Biochemist: Which surface does the binder cover? The target is a TetR family transcriptional regulator from Eubacteriales, and the binder is a nanobody, numbered sequentially along its chain.

Target: MPEQLFYELDIDKRNRIIDAGLREFAEQSYNEASTNRIVKAAGIGKGSLFKYFKNKEDFYFYVLDSLIADLVEDVKDDISSLKGDIFDIIIGYAEIEFNWHMNNPDKYKLMKRAFIEDNSVMFQKTMDRYREAGNLMYYNLLKDADTVRLKPANDKLINVLKWIIEGYNNDFNKKIDAFADIDDMKKMYIKELKEYMEIIKKGIYK

Starting nanobody: DVQLVESGGGLVQPGGSLRLSCAASESLFYFYEIAWYRQGPGEQRELVAVIQFFGSTVYADSVKGRFTISRDNAKNMVYLLMSNLRPEDTAVYYCNRENRGPWGQGTQVTVSS

Predicted starting complex, target first:
């Protein structure tokens, strides 16, 4: 949580600090990220960052929080227009999020580094921090889904879908650099997601 | 853009209490941070309190221990419970998405004997 002093800065200065953090954490692992490079890029004094944030970890998570807030703000209208059963909504959401990542490559680079599985302690802290928000996101996304074609669903189904989508995204991101064309990458991403959803549909459609 | 509408202001005696409300036109699921600000007569707008989605809070030093910010995501509401009010708390109070969005009309709080 930032200190009161950070929230008292003008918006342009706050944004420069956040953007400097985003760029550094996108290009470097958490451990290799330099607060000295961040303050220089933001145009602030070396000690000023730690007047605003208790430590590098608090700043890192505020940058991630800000990144997620930008994603949510940019896509909320498209998400609220999604209709259909849980599979229709999941596929629609996946396409919306994919398009956002392609339109925001610097932010996407940090998203990959922060949320793609590795062995770091910081990756585990990141998963723990955002686990409840992720669960609530899936619940809110799916709570009004059309259930006419489904067997009775419960919270177990939502968790299974969440785990499969997270694992799929993790595995797909290992392939991402093999694509030369963004449109081909999107087609493959959606096509394979639909194939996994078809397997699950056979277990829960009437 | 989301609309945030402030309410609950009024005239109160020193030492009194008020609860301000911030109603969102959309689900608070989409808004990670929300803050209360205030602007006194002839003064700059200043931070009062911030609340994150999961309930972590920050308070201005001038209101710590007297004010409590809270959020009810299911009702799309953010609240500011103000206790032990002082004349210097007299201001127009605004809720806003931290770093974003236009300012609303605010709600007037007047602390006067």
């Amino acid at each position: 949580m930032p200190e009161q002093l950070f929230y008292e800065l003008d918006i342009d200065k706050r944004n420069r600090i956040i953007d400097a953090g985003l760029r550094e954490f996108a290009e470097q692992s958490y451990n290799e990220a330099s607060t000295n490079r961040i303050v220089k890029a933001a145009g602030i004094g070396k000690g000023s960052l730690f007047k605003y944030f208790k430590n590098k970890e608090d700043f890192y998570f505020y940058v991630l929080d800000s990144l997620i807030a930008d994603l949510v703000e940019d896509v909320k209208d498209d998400i609220s227009s999604l209709k259909g059963d849980i599979f229709d909504i999941i596929i629609g959401y996946a396409e919306i999020e994919f398009n956002w990542h392609m339109n925001n490559p610097d932010k996407y680079k940090l998203m990959k580094r922060a949320f793609i599985e590795d062995n770091s302690v910081m990756f585990q802290k990141t998963m723990d921090r955002y686990r409840e928000a992720g669960n609530l996101m899936y619940y809110n996304l799916l709570k009004d889904a059309d259930t006419v074609r489904l067997k009775p669903a419960n919270d177990k189904l939502i968790n299974v879908l969440k785990w499969i989508i997270e694992g799929y995204n993790n595995d797909f991101n290992k392939k991402i650099d093999a694509f030369a064309d963004i449109d081909d990458m999107k087609k493959m991403y959606i096509k394979e997601l639909k194939e996994y959803m078809e397997i699950i549909k056979k277990g829960i459609y009437k | 853009d989301v609309q945030l509408v402030e309410s609950g202001g009024g005239l109160v005696q020193p030492g009194g209490s008020l609860r301000l409300s911030c109603a969102a036109s959309e689900s608070l699921f989409y808004f990670y941070e929300i803050a209360w600000y205030r602007q006194g007569p002839g003064e700059q707008r200043e931070l009062v309190a911030v609340i994150q989605f999961f309930g972590s809070t920050v308070y201005a030093d001038s209101v710590k221990g007297r004010f409590t910010i809270s959020r009810d995501n299911a009702k799309n509401m953010v609240y500011l419970l103000m206790s032990n009010l002082r004349p210097e708390d007299t201001a127009v109070y605004y809720c806003n998405r931290e770093n974003r969005g236009p300012w609303g009309q605010g709600t007037q709080v007047t602390v006067s004997s």

Structural biologist: It covers a largely helical face. The target presents M1 and Y7 near its N-terminus, a stretch from Y62 to K76 that mixes charged and nonpolar side chains, and a hydrophobic patch of A133, L136 and M137. Every structure and binding outcome we discuss is a computational prediction, not a measurement.

Biochemist: What does Y30R/E98W do to the nanobody's predicted affinity?

Structural biologist: It lowers it. In CDR1, residue 30 leaves target V72 and K76 for L136. In CDR3, tryptophan reaches target F6, Y7, R14 and Y62 but gives up the glutamate's hydrogen bond to Y62. The binder repositions, and its F29 and F53 lose hydrophobic contacts, which may outweigh the gains. The starting design remains the current lead.

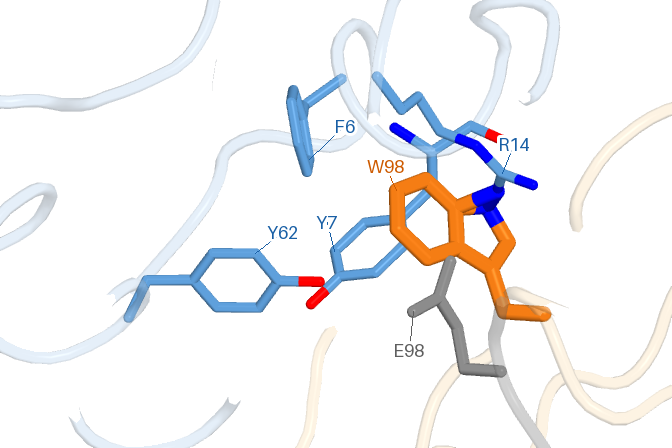
E98W near target F6, Y7, R14 and Y62, with the old side chain gray, the new one orange and target residues blue. Only one of the repeated predictions is pictured each time, with dashes for its possible hydrogen bonds; only those that persist from model to model count as bonds in the text.

Biochemist: Good or bad for binding: S27T/Y30H?

Structural biologist: Good, the predictions say. The binder settles differently, and T27 makes a backbone hydrogen bond to target N140, where serine had no lasting partner. Residue 30 moves from target V72 and K76 onto A133, L136 and M137, hydrogen-bonding to the A133 backbone, while binder L28 and F31 take over V72. Histidine plausibly suits a nonpolar patch with an accessible backbone, though either substitution could be responsible. Both carry forward.

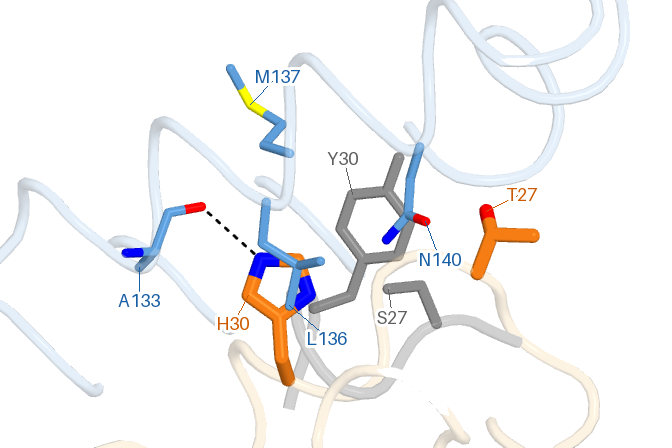
Y30H and S27T near target A133, L136, M137 and N140, with the old binder laid onto the new pose.

Biochemist: Would Y32F/E98V bind less well than the current lead?

Structural biologist: No, it is expected to bind better. Residue 32 in CDR1 sheds its hydrogen bond to target E73 but stays against A69 and V72. V98 gives up the glutamate's bond to target Y62, keeps a backbone bond to R14 and gains contact with Y7. Polar groups pay to leave water, so nonpolar ones may be the better bargain here. The pair joins the current lead.

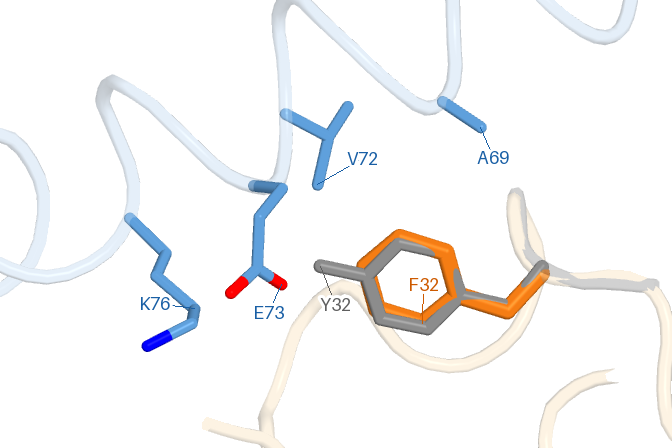
Y32F beside target A69, V72, E73 and K76.

Biochemist: True or false: F54W/T57P makes a weaker binder.

Structural biologist: False; predicted binding hardly moves. In CDR2, tryptophan keeps the phenylalanine's contacts with target R129 and Y130, adds D65 and A133, and hydrogen-bonds to the R129 backbone. Proline loses the threonine's faint touch on target M1. The extra contacts bring no net benefit, and neither substitution is kept.

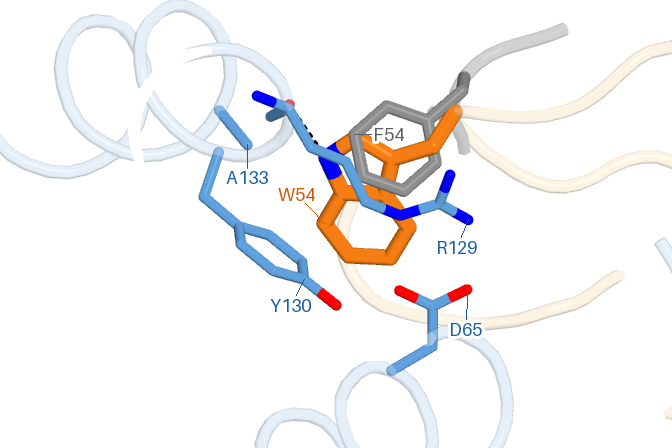
F54W among target D65, R129, Y130 and A133.

Biochemist: Can you say whether the binder attaches better after L28K/R97L?

Structural biologist: No, about as before in the model. Residue 28 trades target V72 and M137 for I79 and a backbone hydrogen bond to N140, and L97 cannot form the arginine's salt bridge to target E73. Binder H30 loses contacts while F29 and F31 gain some, so CDR1 may be compensating. The current lead stays.

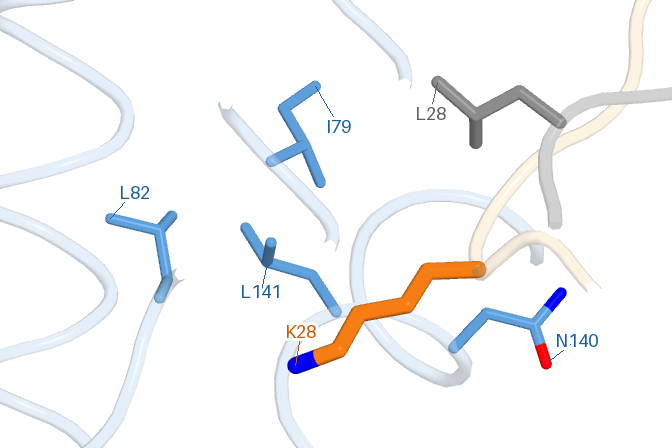
L28K near target I79, L82, N140 and L141, with the old binder laid onto the new pose.

Biochemist: Is V50I/F53L an improvement in binding?

Structural biologist: No, it is predicted to be neither better nor worse. Both lie in CDR2. Isoleucine keeps target Y7 but lets go of M1, residue 53 moves from target A133 to D65, and binder Q52 gains a hydrogen bond to Y7. These hydrophobic swaps look like an even trade and are not adopted.

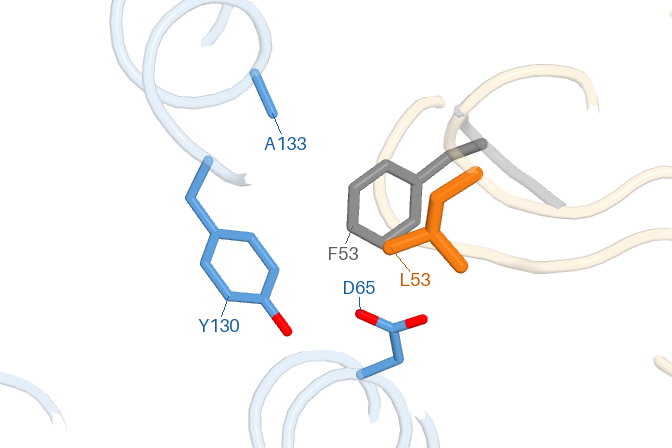
F53L beside target D65, Y130 and A133.

Biochemist: What does V50I/T57L do to affinity?

Structural biologist: It lowers the predicted affinity. I50 again holds only target Y7, and L57 loses the threonine's brush with M1. Binder Q52 gains hydrogen bonds, while H30 and F53 come away from parts of the target's A133 patch. Since V50I is tolerated alongside F53L, T57L or this pairing may be the trouble, but the contacts give no clear cause.

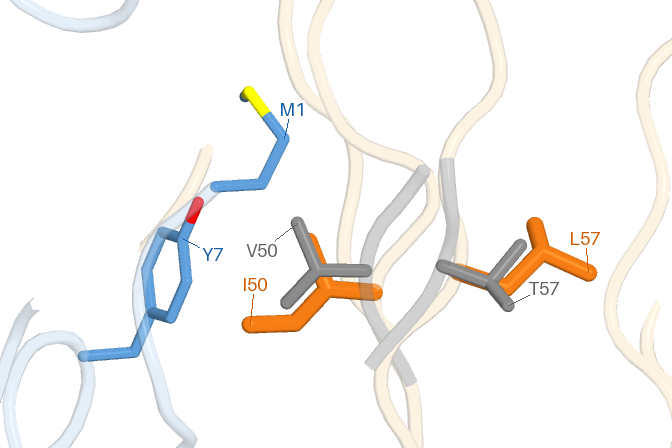
V50I and T57L near target M1 and Y7.

Biochemist: Good or bad for binding: F31R/Y59V/R97G?

Structural biologist: Bad, by prediction. Binder F31 nestles among target I68, V72, A133 and M137, whereas arginine finds no stable partner, and neighboring L28 and H30 lose contacts too. Residue 59 only grazes target Q4 either way, and G97 drops the salt bridge to E73. The R97L mutant also lacks that bridge without suffering, so I suspect the charge introduced at a hydrophobic site.

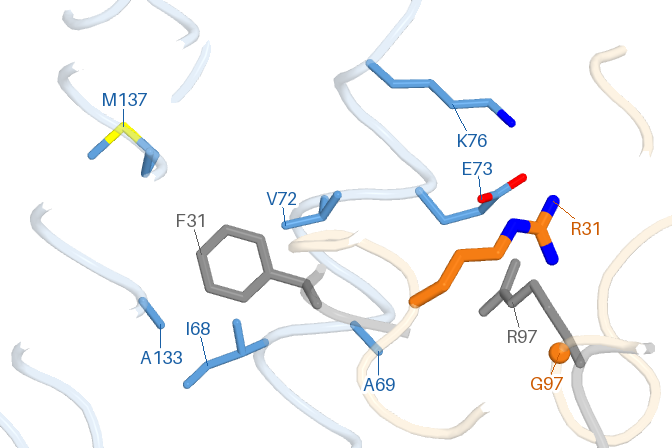
F31R and R97G with target I68, A69, V72, E73, K76, A133 and M137.

Biochemist: Would F32V/Q52Y/R100Y bind less well than the current lead?

Structural biologist: Yes, far less well in the predictions. V32 no longer reaches target A69 and V72. Y52 keeps M1 and touches Y62 but loses the glutamine's hydrogen bond to target D65. In CDR3, Y100 bonds to target D70, where arginine had no regular partner. Binder L28 and H30 also lose contacts, so the changes together may unseat CDR1.

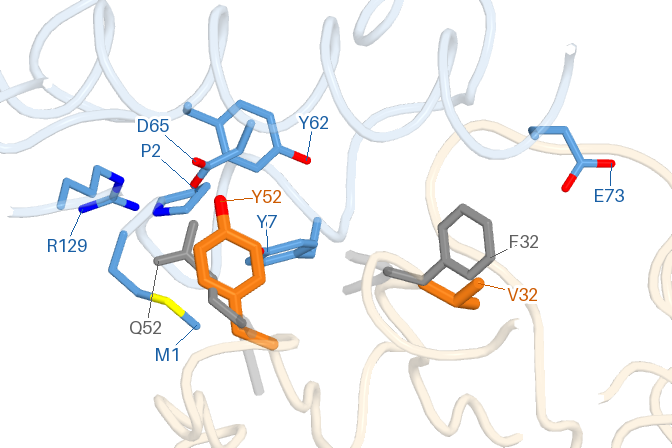
Q52Y and F32V with target M1, P2, Y7, Y62, D65, E73 and R129.

Biochemist: True or false: L28I/E33K/R97E makes a weaker binder.

Structural biologist: True, it is predicted to be much weaker, and the complex is too uncertain to read contacts from. In the current lead, L28 rests on target V72 and M137, E33 in CDR1 hydrogen-bonds to target Y7 and Y62, and R97 pairs with target E73. Lysine cannot accept those hydrogen bonds, and E97 could repel E73, so the charge reversals are my suspects.

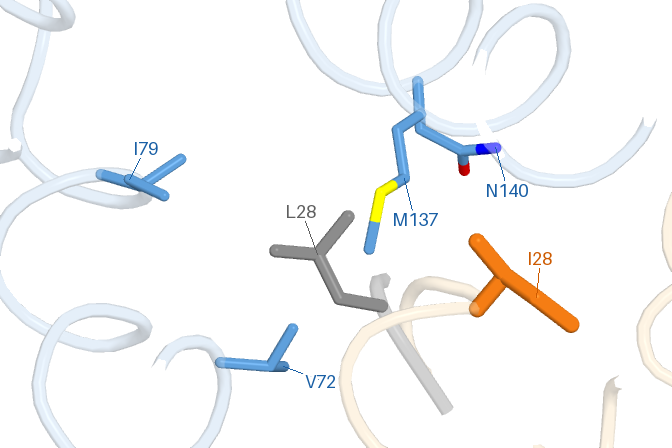
L28I near target V72, I79, M137 and N140.

Biochemist: Can you say whether the binder attaches better after Q52N/F54V/S56E?

Structural biologist: Yes, it is modelled to attach better. N52 keeps target M1 but drops the hydrogen bond to D65, and V54 keeps R129 but releases Y130. E56 stays on M1, as serine did, and adds a salt bridge to target R129. Smaller side chains and a complementary charge may fit CDR2 better here, though none is tested alone. All three enter the current lead.

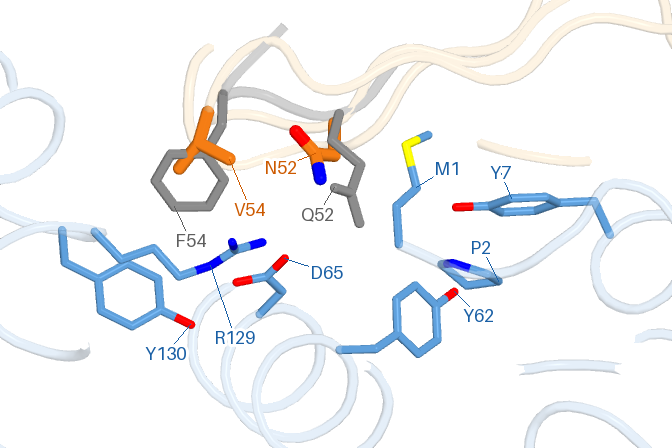
Q52N and F54V with target M1, P2, Y7, Y62, D65, R129 and Y130.

Biochemist: Does L28V/T57G represent an improvement?

Structural biologist: No, computed binding is neither better nor worse. L28 now lies against target V72 and I79, and valine keeps V72 while exchanging I79 for K76. Residue 57 still only skims target M1. Binder E56 loses both M1 and its salt bridge, so that bridge seems dispensable. The current lead stands.

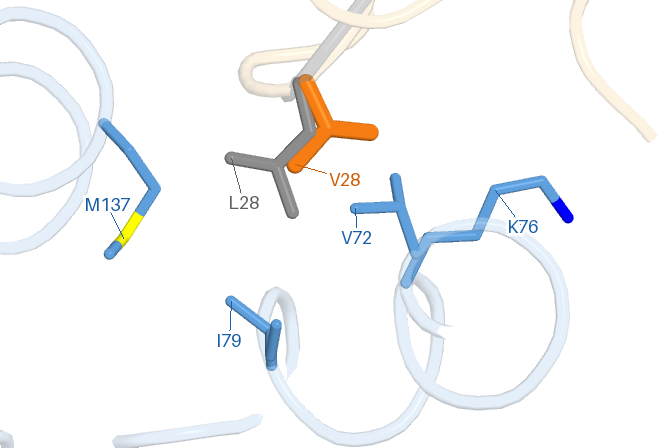
L28V beside target V72, K76, I79 and M137.

Biochemist: What does F32L/V98A do to affinity?

Structural biologist: Nothing meaningful; predicted affinity holds steady. Leucine covers target A69 and V72 as phenylalanine does, and alanine retains the valine's contact with target Y7 and backbone bond to R14. Smaller nonpolar side chains apparently suffice, but they are not carried forward.

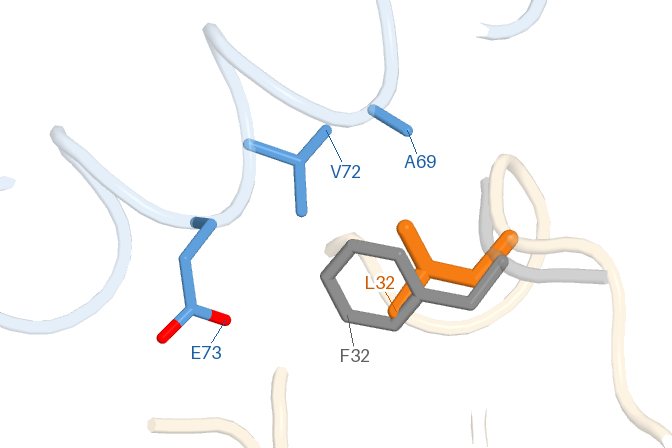
F32L against target A69, V72 and E73.

Biochemist: Good or bad for binding: E33D/V50Y?

Structural biologist: Very bad, according to the model. Aspartate keeps the charge but is a carbon shorter, and it loses the glutamate's hydrogen bonds and contact with target Y7 and Y62. Y50 still meets target M1 and Y7, yet binder V58 and V98 both lose Y7. Short reach at 33 and crowding at 50 could both contribute.

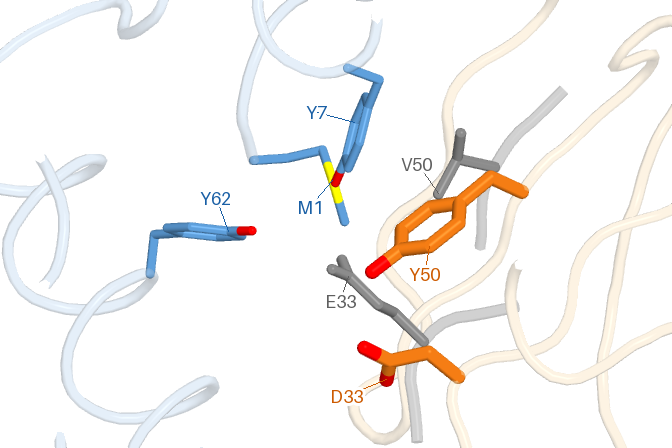
V50Y and E33D near target M1, Y7 and Y62.

Biochemist: Would F32N/F53H/E56D bind less well than the current lead?

Structural biologist: No, it is expected to bind about as well. N32 loses target V72 and just grazes A69. H53 keeps Y130 but exchanges D65 and A133 for target R129, hydrogen-bonding to its backbone. D56 keeps M1 without the salt bridge. New contacts from binder D1 and R100 may compensate. Nothing is adopted, but lost contact at 32 alone probably cannot explain the F32V mutant's decline.

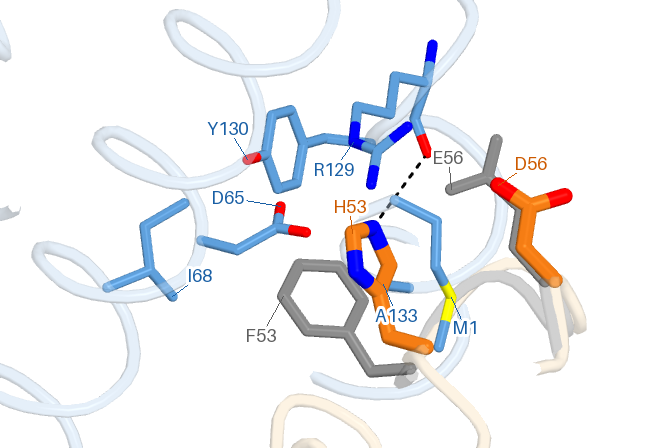
F53H and E56D with target M1, D65, I68, R129, Y130 and A133.

Biochemist: True or false: L28Q/R100S makes a weaker binder.

Structural biologist: False; modelled binding scarcely shifts. Residue 28 leaves target V72 and I79 for M137, bonding to its backbone. R100 in the current lead touches target I11 and hydrogen-bonds to N15, but sits near the like-charged R14. Serine removes attraction and repulsion together, which may cancel. The current lead is unchanged.

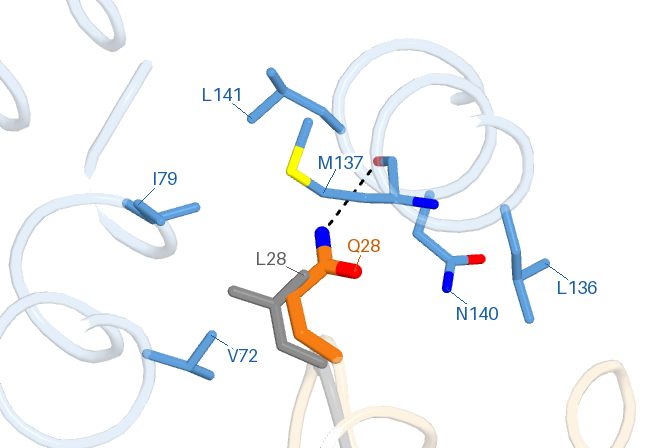
L28Q near target V72, I79, L136, M137, N140 and L141.

Biochemist: Can you say whether the binder attaches better after R97H/R100Q?

Structural biologist: No, the prediction is about as before. H97 loses the salt bridge to target E73, while Q100 keeps I11 without the N15 bond or the repulsion from R14. Neither CDR3 arginine looks essential, though both stay in the current lead.

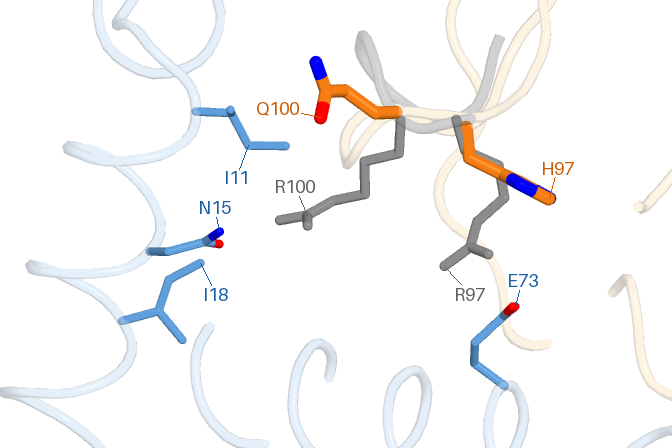
R100Q and R97H with target I11, N15, I18 and E73.

Biochemist: Does F31Y/F32W/E33D represent an improvement?

Structural biologist: No, a predicted regression. Y31 keeps target V72 and M137 but loses I68 and A133. W32 leaves target A69 and V72 and merely brushes E73, while D33 makes only glancing contact with Y7 and Y62. Binder H30 loses contacts as well. Bulkier rings and a shorter acid probably fit CDR1 poorly, but their effects cannot be separated.

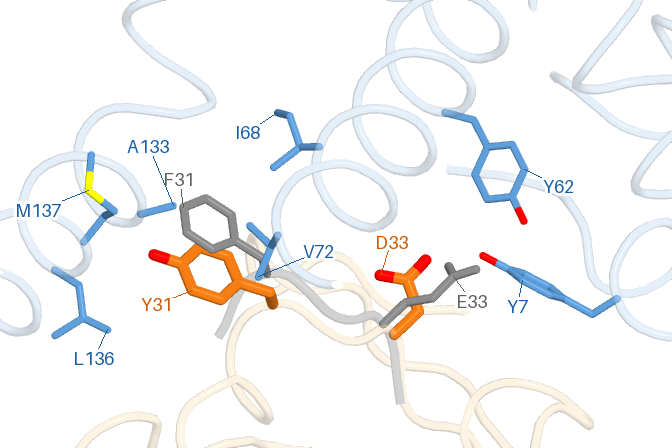
F31Y and E33D with target Y7, Y62, I68, V72, A133, L136 and M137.

Biochemist: Which design comes out best overall?

Structural biologist: The one carrying S27T/Y30H/Y32F/Q52N/F54V/S56E/E98V. It is predicted to bind far better than the starting nanobody, with a confidently modelled interface.

Final nanobody: DVQLVESGGGLVQPGGSLRLSCAASETLFHFFEIAWYRQGPGEQRELVAVINFVGETVYADSVKGRFTISRDNAKNMVYLLMSNLRPEDTAVYYCNRVNRGPWGQGTQVTVSS

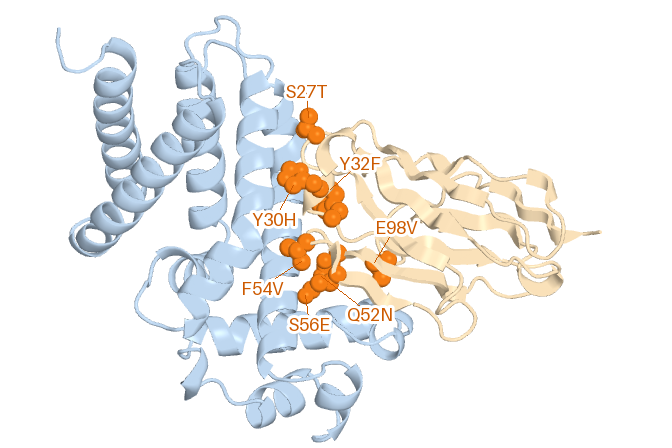
The whole final complex, with the target pale blue, the binder pale orange and side chains that differ from the start as orange spheres.

Biochemist: So what does this target want from a binder?

Structural biologist: The predictions favor an interface centered on CDR1. Binder F31 supplies a nonpolar ring among target I68, V72, A133 and M137. H30 lies on the A133 patch and bonds to its backbone, and E33 has the length to hydrogen-bond to target Y7 and Y62. Every mutant altering 31 or 33 is predicted to bind worse, although each carries other substitutions too.

Around that core, the models favor phenylalanine or leucine at binder position 32 over target A69 and V72, and small nonpolar side chains at 50 and 98 against target Y7. In CDR2, they prefer compact N52 and V54 together with E56, facing target M1 and R129. Positions 28, 53, 97 and 100 tolerate several replacements, and the salt bridges from 56 and 97 appear optional.

They argue against a charge or an added hydroxyl at 31, a shorter or positive side chain at 33, and, more tentatively, large rings at 50, 52 and 98 or tryptophan at 32. Extra contacts alone do not reliably improve predicted binding; a close nonpolar fit and hydrogen bonds within reach seem to matter more.